Scientist: The target is a protein adenylyltransferase from Methanocorpusculaceae: MSEYVSIKNRVLTQLSASLSTLQTAYGIEFLALFGSVARGEDTPYSDIDLLYTFKPEFDTFDNYLALAEYLESILERKVDLVSFEYLKPRIRSNIQKDVIFCGTGKAAV

The starting design is an 88-residue minibinder: MTLEEQFYNALLRKEKEYANSSPEEFLEAIKKVVKQAIKFNMDHVLGHYDKEIFREKEKLLNKEVEKLFKKGSEDMKKVFDEVMDVLQ

Computed backbone of the complex, before any changes:
Amino acid sequence: MSEYVSIKNRVLTQLSASLSTLQTAYGIEFLALFGSVARGEDTPYSDIDLLYTFKPEFDTFDNYLALAEYLESILERKVDLVSFEYLKPRIRSNIQKDVIFCGTGKAAV
Amino acid sequence: MTLEEQFYNALLRKEKEYANSSPEEFLEAIKKVVKQAIKFNMDHVLGHYDKEIFREKEKLLNKEVEKLFKKGSEDMKKVFDEVMDVLQ
Repeated sequence: MSEYVSIKNRVLTQLSASLSTLQTAYGIEFLALFGSVARGEDTPYSDIDLLYTFKPEFDTFDNYLALAEYLESILERKVDLVSFEYLKPRIRSNIQKDVIFCGTGKAAV
Repeated sequence: MTLEEQFYNALLRKEKEYANSSPEEFLEAIKKVVKQAIKFNMDHVLGHYDKEIFREKEKLLNKEVEKLFKKGSEDMKKVFDEVMDVLQ
């Protein structure tokens, strides 16, 4: 019997519940889950891979650090934040195939 | 403000925040800032995150920061210099 259940649905629920905070306190325009957690293939040791963009005035290291600390606190896992804005187009294309949009920005409203 | 200045300022803020904390708590806080500086740099400069390269850089910087703290040198300028050397 497997002892581990993927955290995919829990993570999506927790991120959805935090959307207002992510948008207003951290200036998130876009947030999406990708990688093993998005595919339901995560292990107990998997980091949570997230794509993000900030509003320009929020794109600072201090805000990035604070965002990472916040997300790790609410998700209780290490988080790997990857900037969608700065990805090379080819890499961006591959990541987008597995992406689950978490509802911030224009599409979320 | 440059990314380098942002990294250094983040170290100074943690130094101030942890002024009354144990040396061990302060060291762990600095390691977290260093970890996130590596990730932010890979993201904003390289445009490509590589877990293996990240782990190698994190391991190296953790060792150097621990070495500085063991010598009693909790100088954020020295920590910053080590971060810049690794990120180069």

Where do they meet?

Colleague: The binder's first two helices cover a helical target patch containing Phe61, Tyr64 and Leu65. Its second helix also runs along the target strand from Val79 to Ser83, and the following loop reaches target Ile91. All structures and binding effects here are computed estimates, untested by experiment.

Scientist: Would swapping the starting binder for the variant with p.Ala37Lys and p.Tyr49Lys improve our hit?

Colleague: No, a predicted setback. Lys37 still touches target Phe61, as alanine does, while Lys49 loses tyrosine's faint contact with target Asp80 and Val82. A charge beside the Phe61 ring may be costly, but neither mutation can be blamed alone.

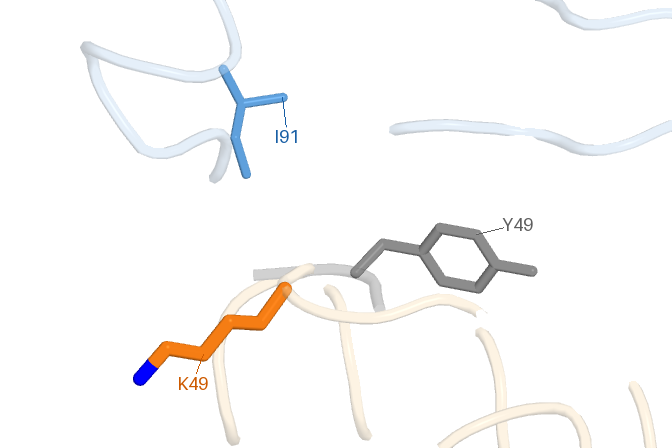
The p.Tyr49Lys site near target Ile91, with the old binder laid onto the new pose, the old side chain gray, the new one orange and target residues blue. Dashes in these pictures mark polar contacts in a single prediction; the description keeps to bonds found in a majority of the models.

Scientist: Tell me whether p.Asp43Asn leaves binding better or worse.

Colleague: Better, by prediction, and it becomes the running best. Asn43 keeps aspartate's contacts with target Val82 and Ser83, including the hydrogen bond to the Ser83 backbone, and adds one to the backbone of target Leu81. An amide can both donate and accept hydrogen bonds, which probably suits an exposed strand edge.

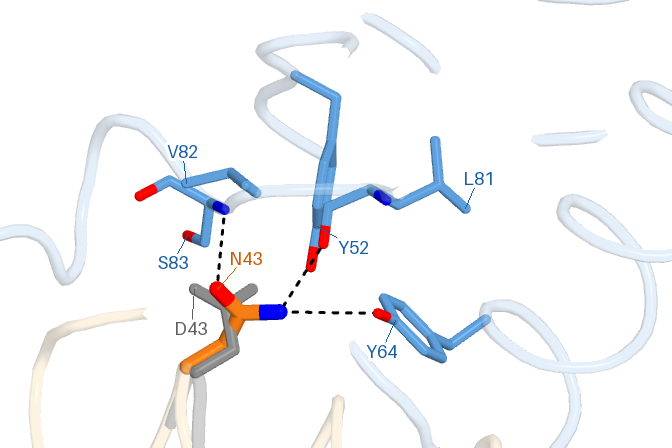
The p.Asp43Asn site with target Tyr52, Tyr64, Leu81, Val82 and Ser83.

Scientist: Does p.Lys39Gly bring about stronger binding than the running best?

Colleague: No, modeled binding is about equal, so Lys39 stays. Glycine gives up a salt bridge to target Asp80 and a hydrogen bond to the target's Val79 backbone, and only grazes its Tyr64. Contacts also shift around binder helix 1, but do not clearly explain why these losses cost so little.

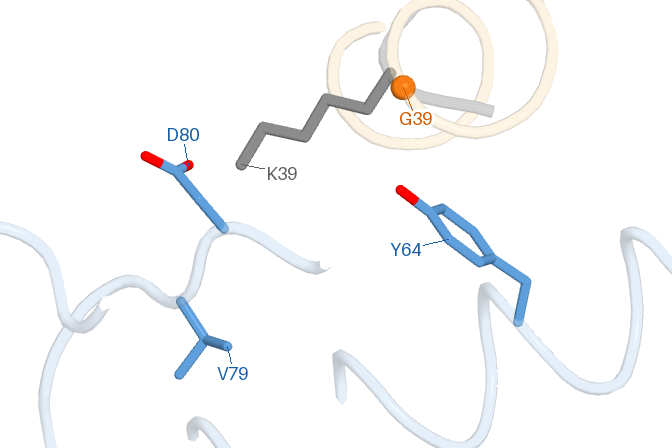
The p.Lys39Gly site with target Tyr64, Val79 and Asp80.

Scientist: Does p.Gly47Asp reduce the binder's affinity?

Colleague: Yes, predicted affinity falls. In the binder's loop, Gly47 forms a backbone-to-backbone hydrogen bond with target Lys88, whereas aspartate merely rests against that residue. Glycine allows backbone shapes that other residues resist, and this loop may need that freedom.

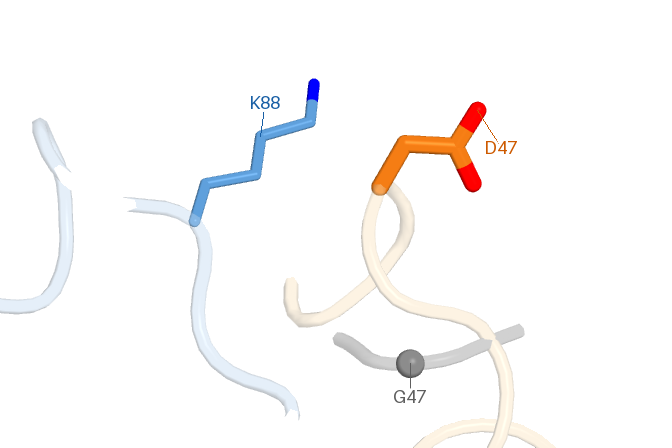
The p.Gly47Asp site with target Lys88, the old binder overlaid on the new pose.

Scientist: Would swapping in p.Leu3Trp and p.Lys35Arg improve on the running best?

Colleague: Yes, a predicted improvement, and both carry forward. In helix 1, Leu3 has no lasting target contact, but the larger tryptophan reaches target Phe61. In helix 2, Arg35 adds a salt bridge to target Glu72 and leans against target Lys78, whose like charge remains close. Binder Gln6 also gains contact with target Asp62, while binder Ala10, Val33 and Gln36 leave the target's Phe61. This step cannot divide the credit between the mutations.

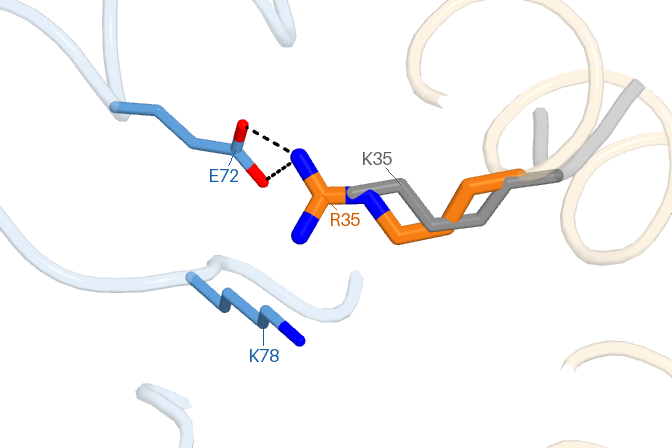
The p.Lys35Arg site with target Glu72 and Lys78.

Scientist: Is binding better or worse with p.Leu46Ile?

Colleague: Neither; computed binding looks about equal, so leucine stays. At the end of helix 2, Leu46 only brushes target Lys88, and isoleucine makes no persistent contact. That faint touch appears dispensable.

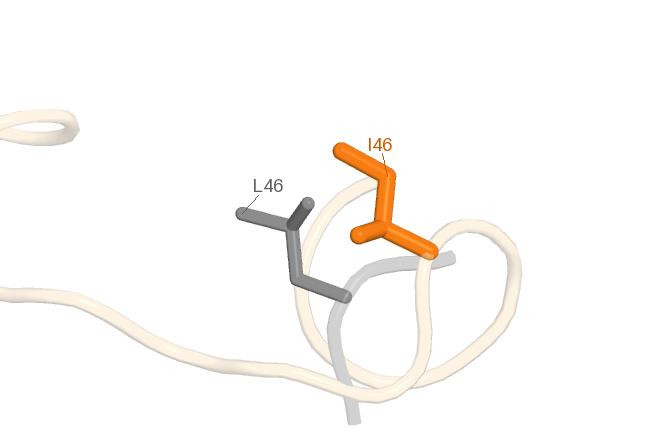
The p.Leu46Ile site, with no target residue close enough to draw.

Scientist: Does p.Phe40Tyr strengthen binding?

Colleague: No, it is predicted to match the running best, which keeps Phe40. Either ring lies against target Thr60, Phe61 and Tyr64 from binder helix 2. The added hydroxyl seems to be accommodated without offering anything useful.

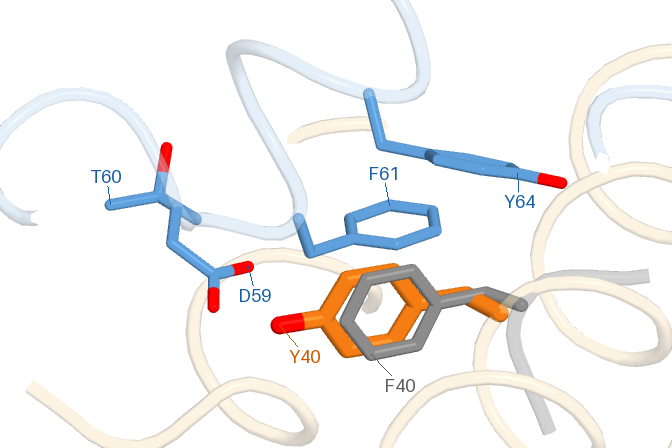
The p.Phe40Tyr site with target Asp59, Thr60, Phe61 and Tyr64.

Scientist: Do p.Lys14Tyr and p.Gly47Ile together reduce affinity?

Colleague: Yes, they are expected to, and neither is kept. In helix 1, Tyr14 trades lysine's salt bridge with target Glu69 for a hydrogen bond, and touches target Leu65. Ile47 settles against target Tyr86, where glycine skims that residue and its neighbors. The lost charge pair or a stiffer loop could be responsible; the latter would fit the result with aspartate at 47.

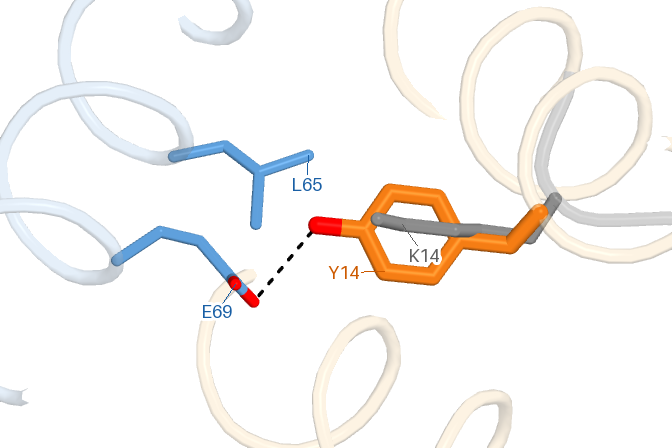
The p.Lys14Tyr site with target Leu65 and Glu69.

Scientist: Would moving to the p.His48Ser variant improve our hit?

Colleague: Yes, a modeled improvement, making it the running best. His48 in the binder's loop rests on target Ile91, while serine only grazes target Leu87 and Ile91. Some contacts elsewhere disappear too, so the contacts do not explain the gain. Perhaps a smaller residue lets the loop sit more comfortably.

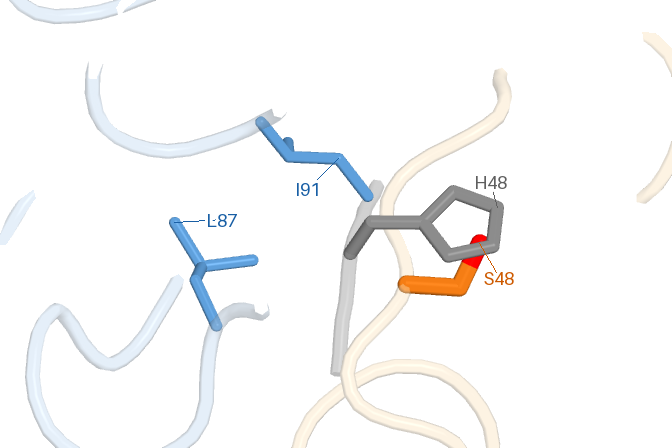
The p.His48Ser site with target Leu87 and Ile91.

Scientist: Tell me whether p.Tyr49Val binds better or worse than that.

Colleague: Neither, in the predictions, so Tyr49 stays. This loop tyrosine now touches target Phe34 and Val82 and hydrogen-bonds to target Asp49. Valine retains only the Val82 contact, and the bonds from binder Gly47 to target Lys88 and binder Lys51 to target Asp80 also go. The contacts leave the tie unexplained.

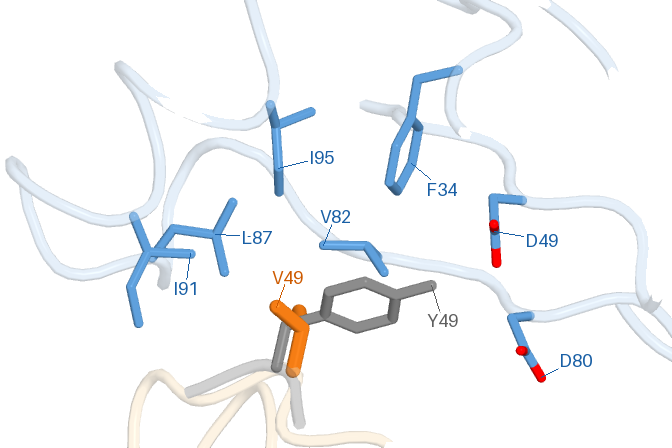
The p.Tyr49Val site with target residues including Phe34, Asp49, Asp80 and Val82.

Scientist: Does p.Phe40Leu bring about stronger binding?

Colleague: No, predicted binding weakens greatly. Leucine still meets target Phe61 and Tyr64, but binder Trp3 loses target Phe61, and binder Arg35 loses its salt bridge to target Glu72. Since tyrosine is tolerated here, a broad, flat aromatic ring probably seats the helix in a way that branched leucine cannot.

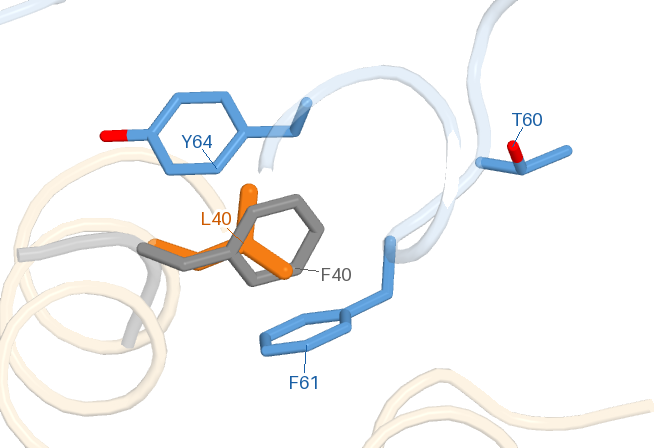
The p.Phe40Leu site with target Thr60, Phe61 and Tyr64.

Scientist: Does p.Ser48Asp reduce affinity?

Colleague: No, computed affinity stays about as it is, and serine is retained. Aspartate makes fuller contact with target Ile91 than serine does, without evident benefit. Both are smaller than histidine, consistent with this loop position preferring a compact side chain.

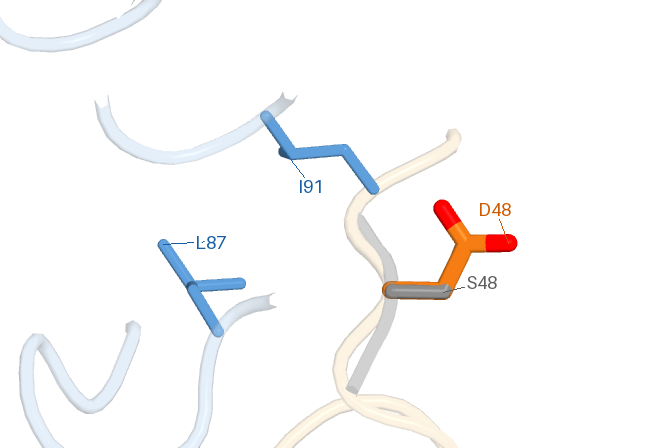
The p.Ser48Asp site with target Leu87 and Ile91.

Scientist: Would the variant with p.Val33Leu and p.Gln36His improve on the running best?

Colleague: No, it models as a lateral change and is set aside. Both mutations lie in helix 2. Leucine, like valine, touches target Leu65. Histidine keeps glutamine's contacts with target Leu65 and Ala68, loses target Tyr64 and hydrogen-bonds to target Glu72. The mutations may each be neutral, or they may cancel.

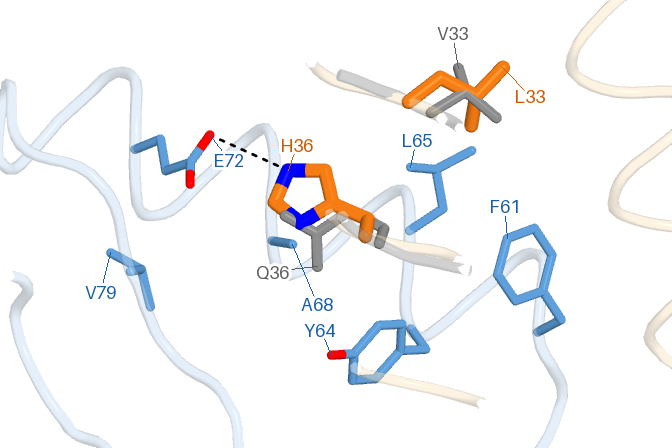
The p.Gln36His and p.Val33Leu sites with target residues including Tyr64, Leu65, Ala68 and Glu72.

Scientist: Does p.Arg35Gly leave binding better or worse?

Colleague: Neither; predicted binding is about equal, and Arg35 remains. Glycine removes the salt bridge to target Glu72 but also the like-charge encounter with target Lys78, so the effects may offset. This hints that Trp3 matters more in the earlier pair, although it is never varied alone.

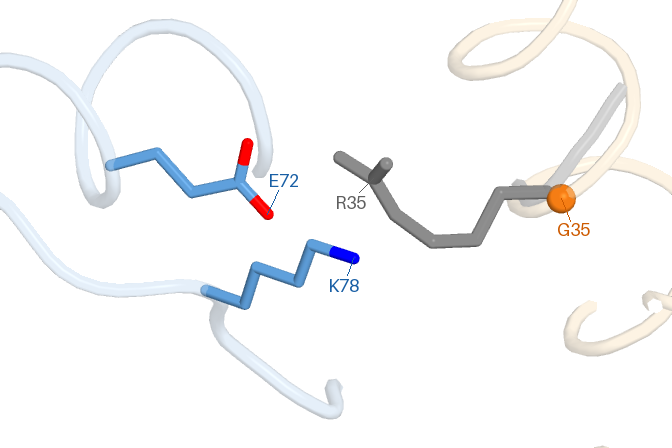
The p.Arg35Gly site with target Glu72 and Lys78.

Scientist: Does p.Ala10Phe give stronger binding than the running best?

Colleague: No, modeled binding weakens. Ala10 in helix 1 lightly touches target Phe61 and Leu65. Phenylalanine presses against that leucine, but binder Ala37 loses contact with target Phe61. The added bulk may disturb how the two helices close around that ring.

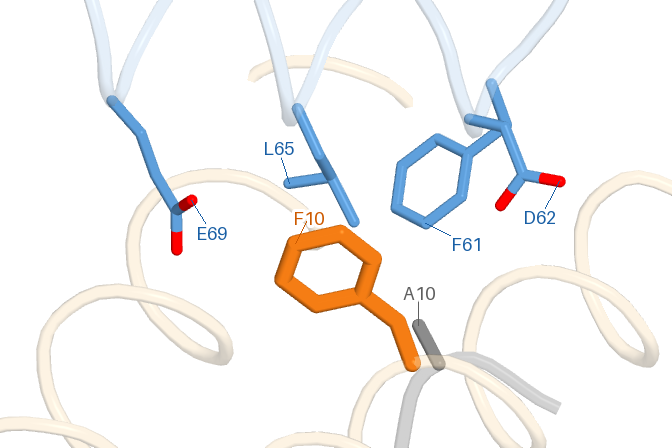
The p.Ala10Phe site with target Phe61, Asp62, Leu65 and Glu69.

Scientist: Does p.Leu46Val reduce affinity for the target?

Colleague: Yes, expected affinity drops, so leucine stays. Both residues only brush target Lys88, but with valine, binder Gly47 loses its backbone bond to that lysine and binder Asn43 loses target Val82, despite contacts gained elsewhere. Isoleucine also branches near the backbone and is tolerated, so valine's smaller size is the likelier cause.

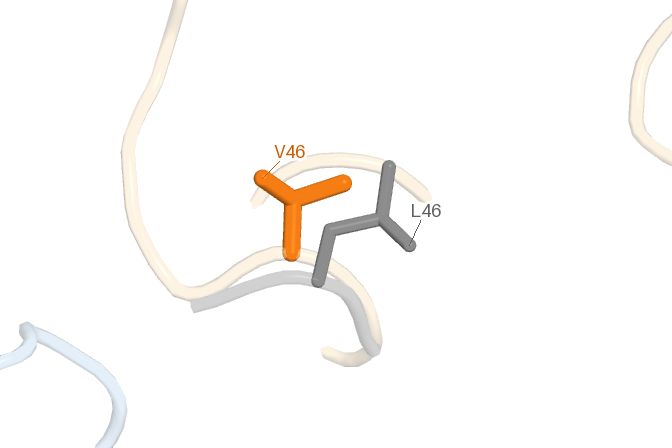
The p.Leu46Val site, with no target residue near enough to show.

Scientist: Which design ranks best overall?

Colleague: The one carrying p.Leu3Trp, p.Lys35Arg, p.Asp43Asn and p.His48Ser. It is predicted to bind far better than the start, and its interface is modeled with confidence: MTWEEQFYNALLRKEKEYANSSPEEFLEAIKKVVRQAIKFNMNHVLGSYDKEIFREKEKLLNKEVEKLFKKGSEDMKKVFDEVMDVLQ

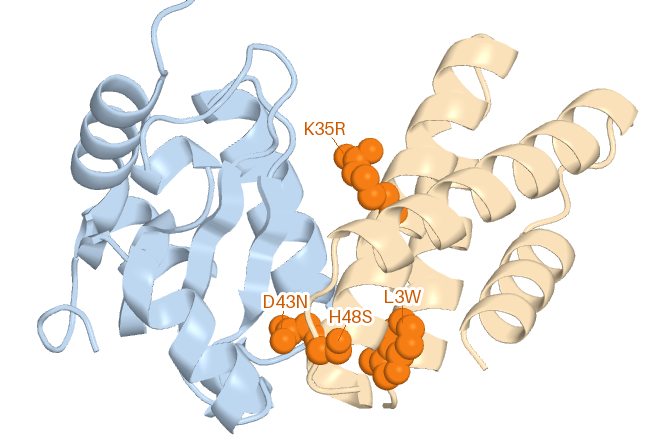
The final complex, with the target pale blue, the binder pale orange and side chains that differ from the start as orange spheres.

Scientist: What does this target want from a binder?

Colleague: The predictions favor a nonpolar cradle around target Phe61, formed by binder Trp3, Phe7, Ala37 and an aromatic ring at 40 that also meets target Tyr64. Along the target strand, they favor an amide at binder position 43 that can hydrogen-bond to backbone. Where helix 2 gives way to the loop, they prefer a leucine-sized residue at 46, glycine at 47 and a small polar residue at 48. The salt bridges from binder positions 35 and 39 each appear dispensable.

They argue most strongly against leucine at binder position 40, and also against a bulky ring at 10, valine at 46 and aspartate at 47. Lysines at 37 and 49 are disfavored as a pair, as is tyrosine at 14 with isoleucine at 47.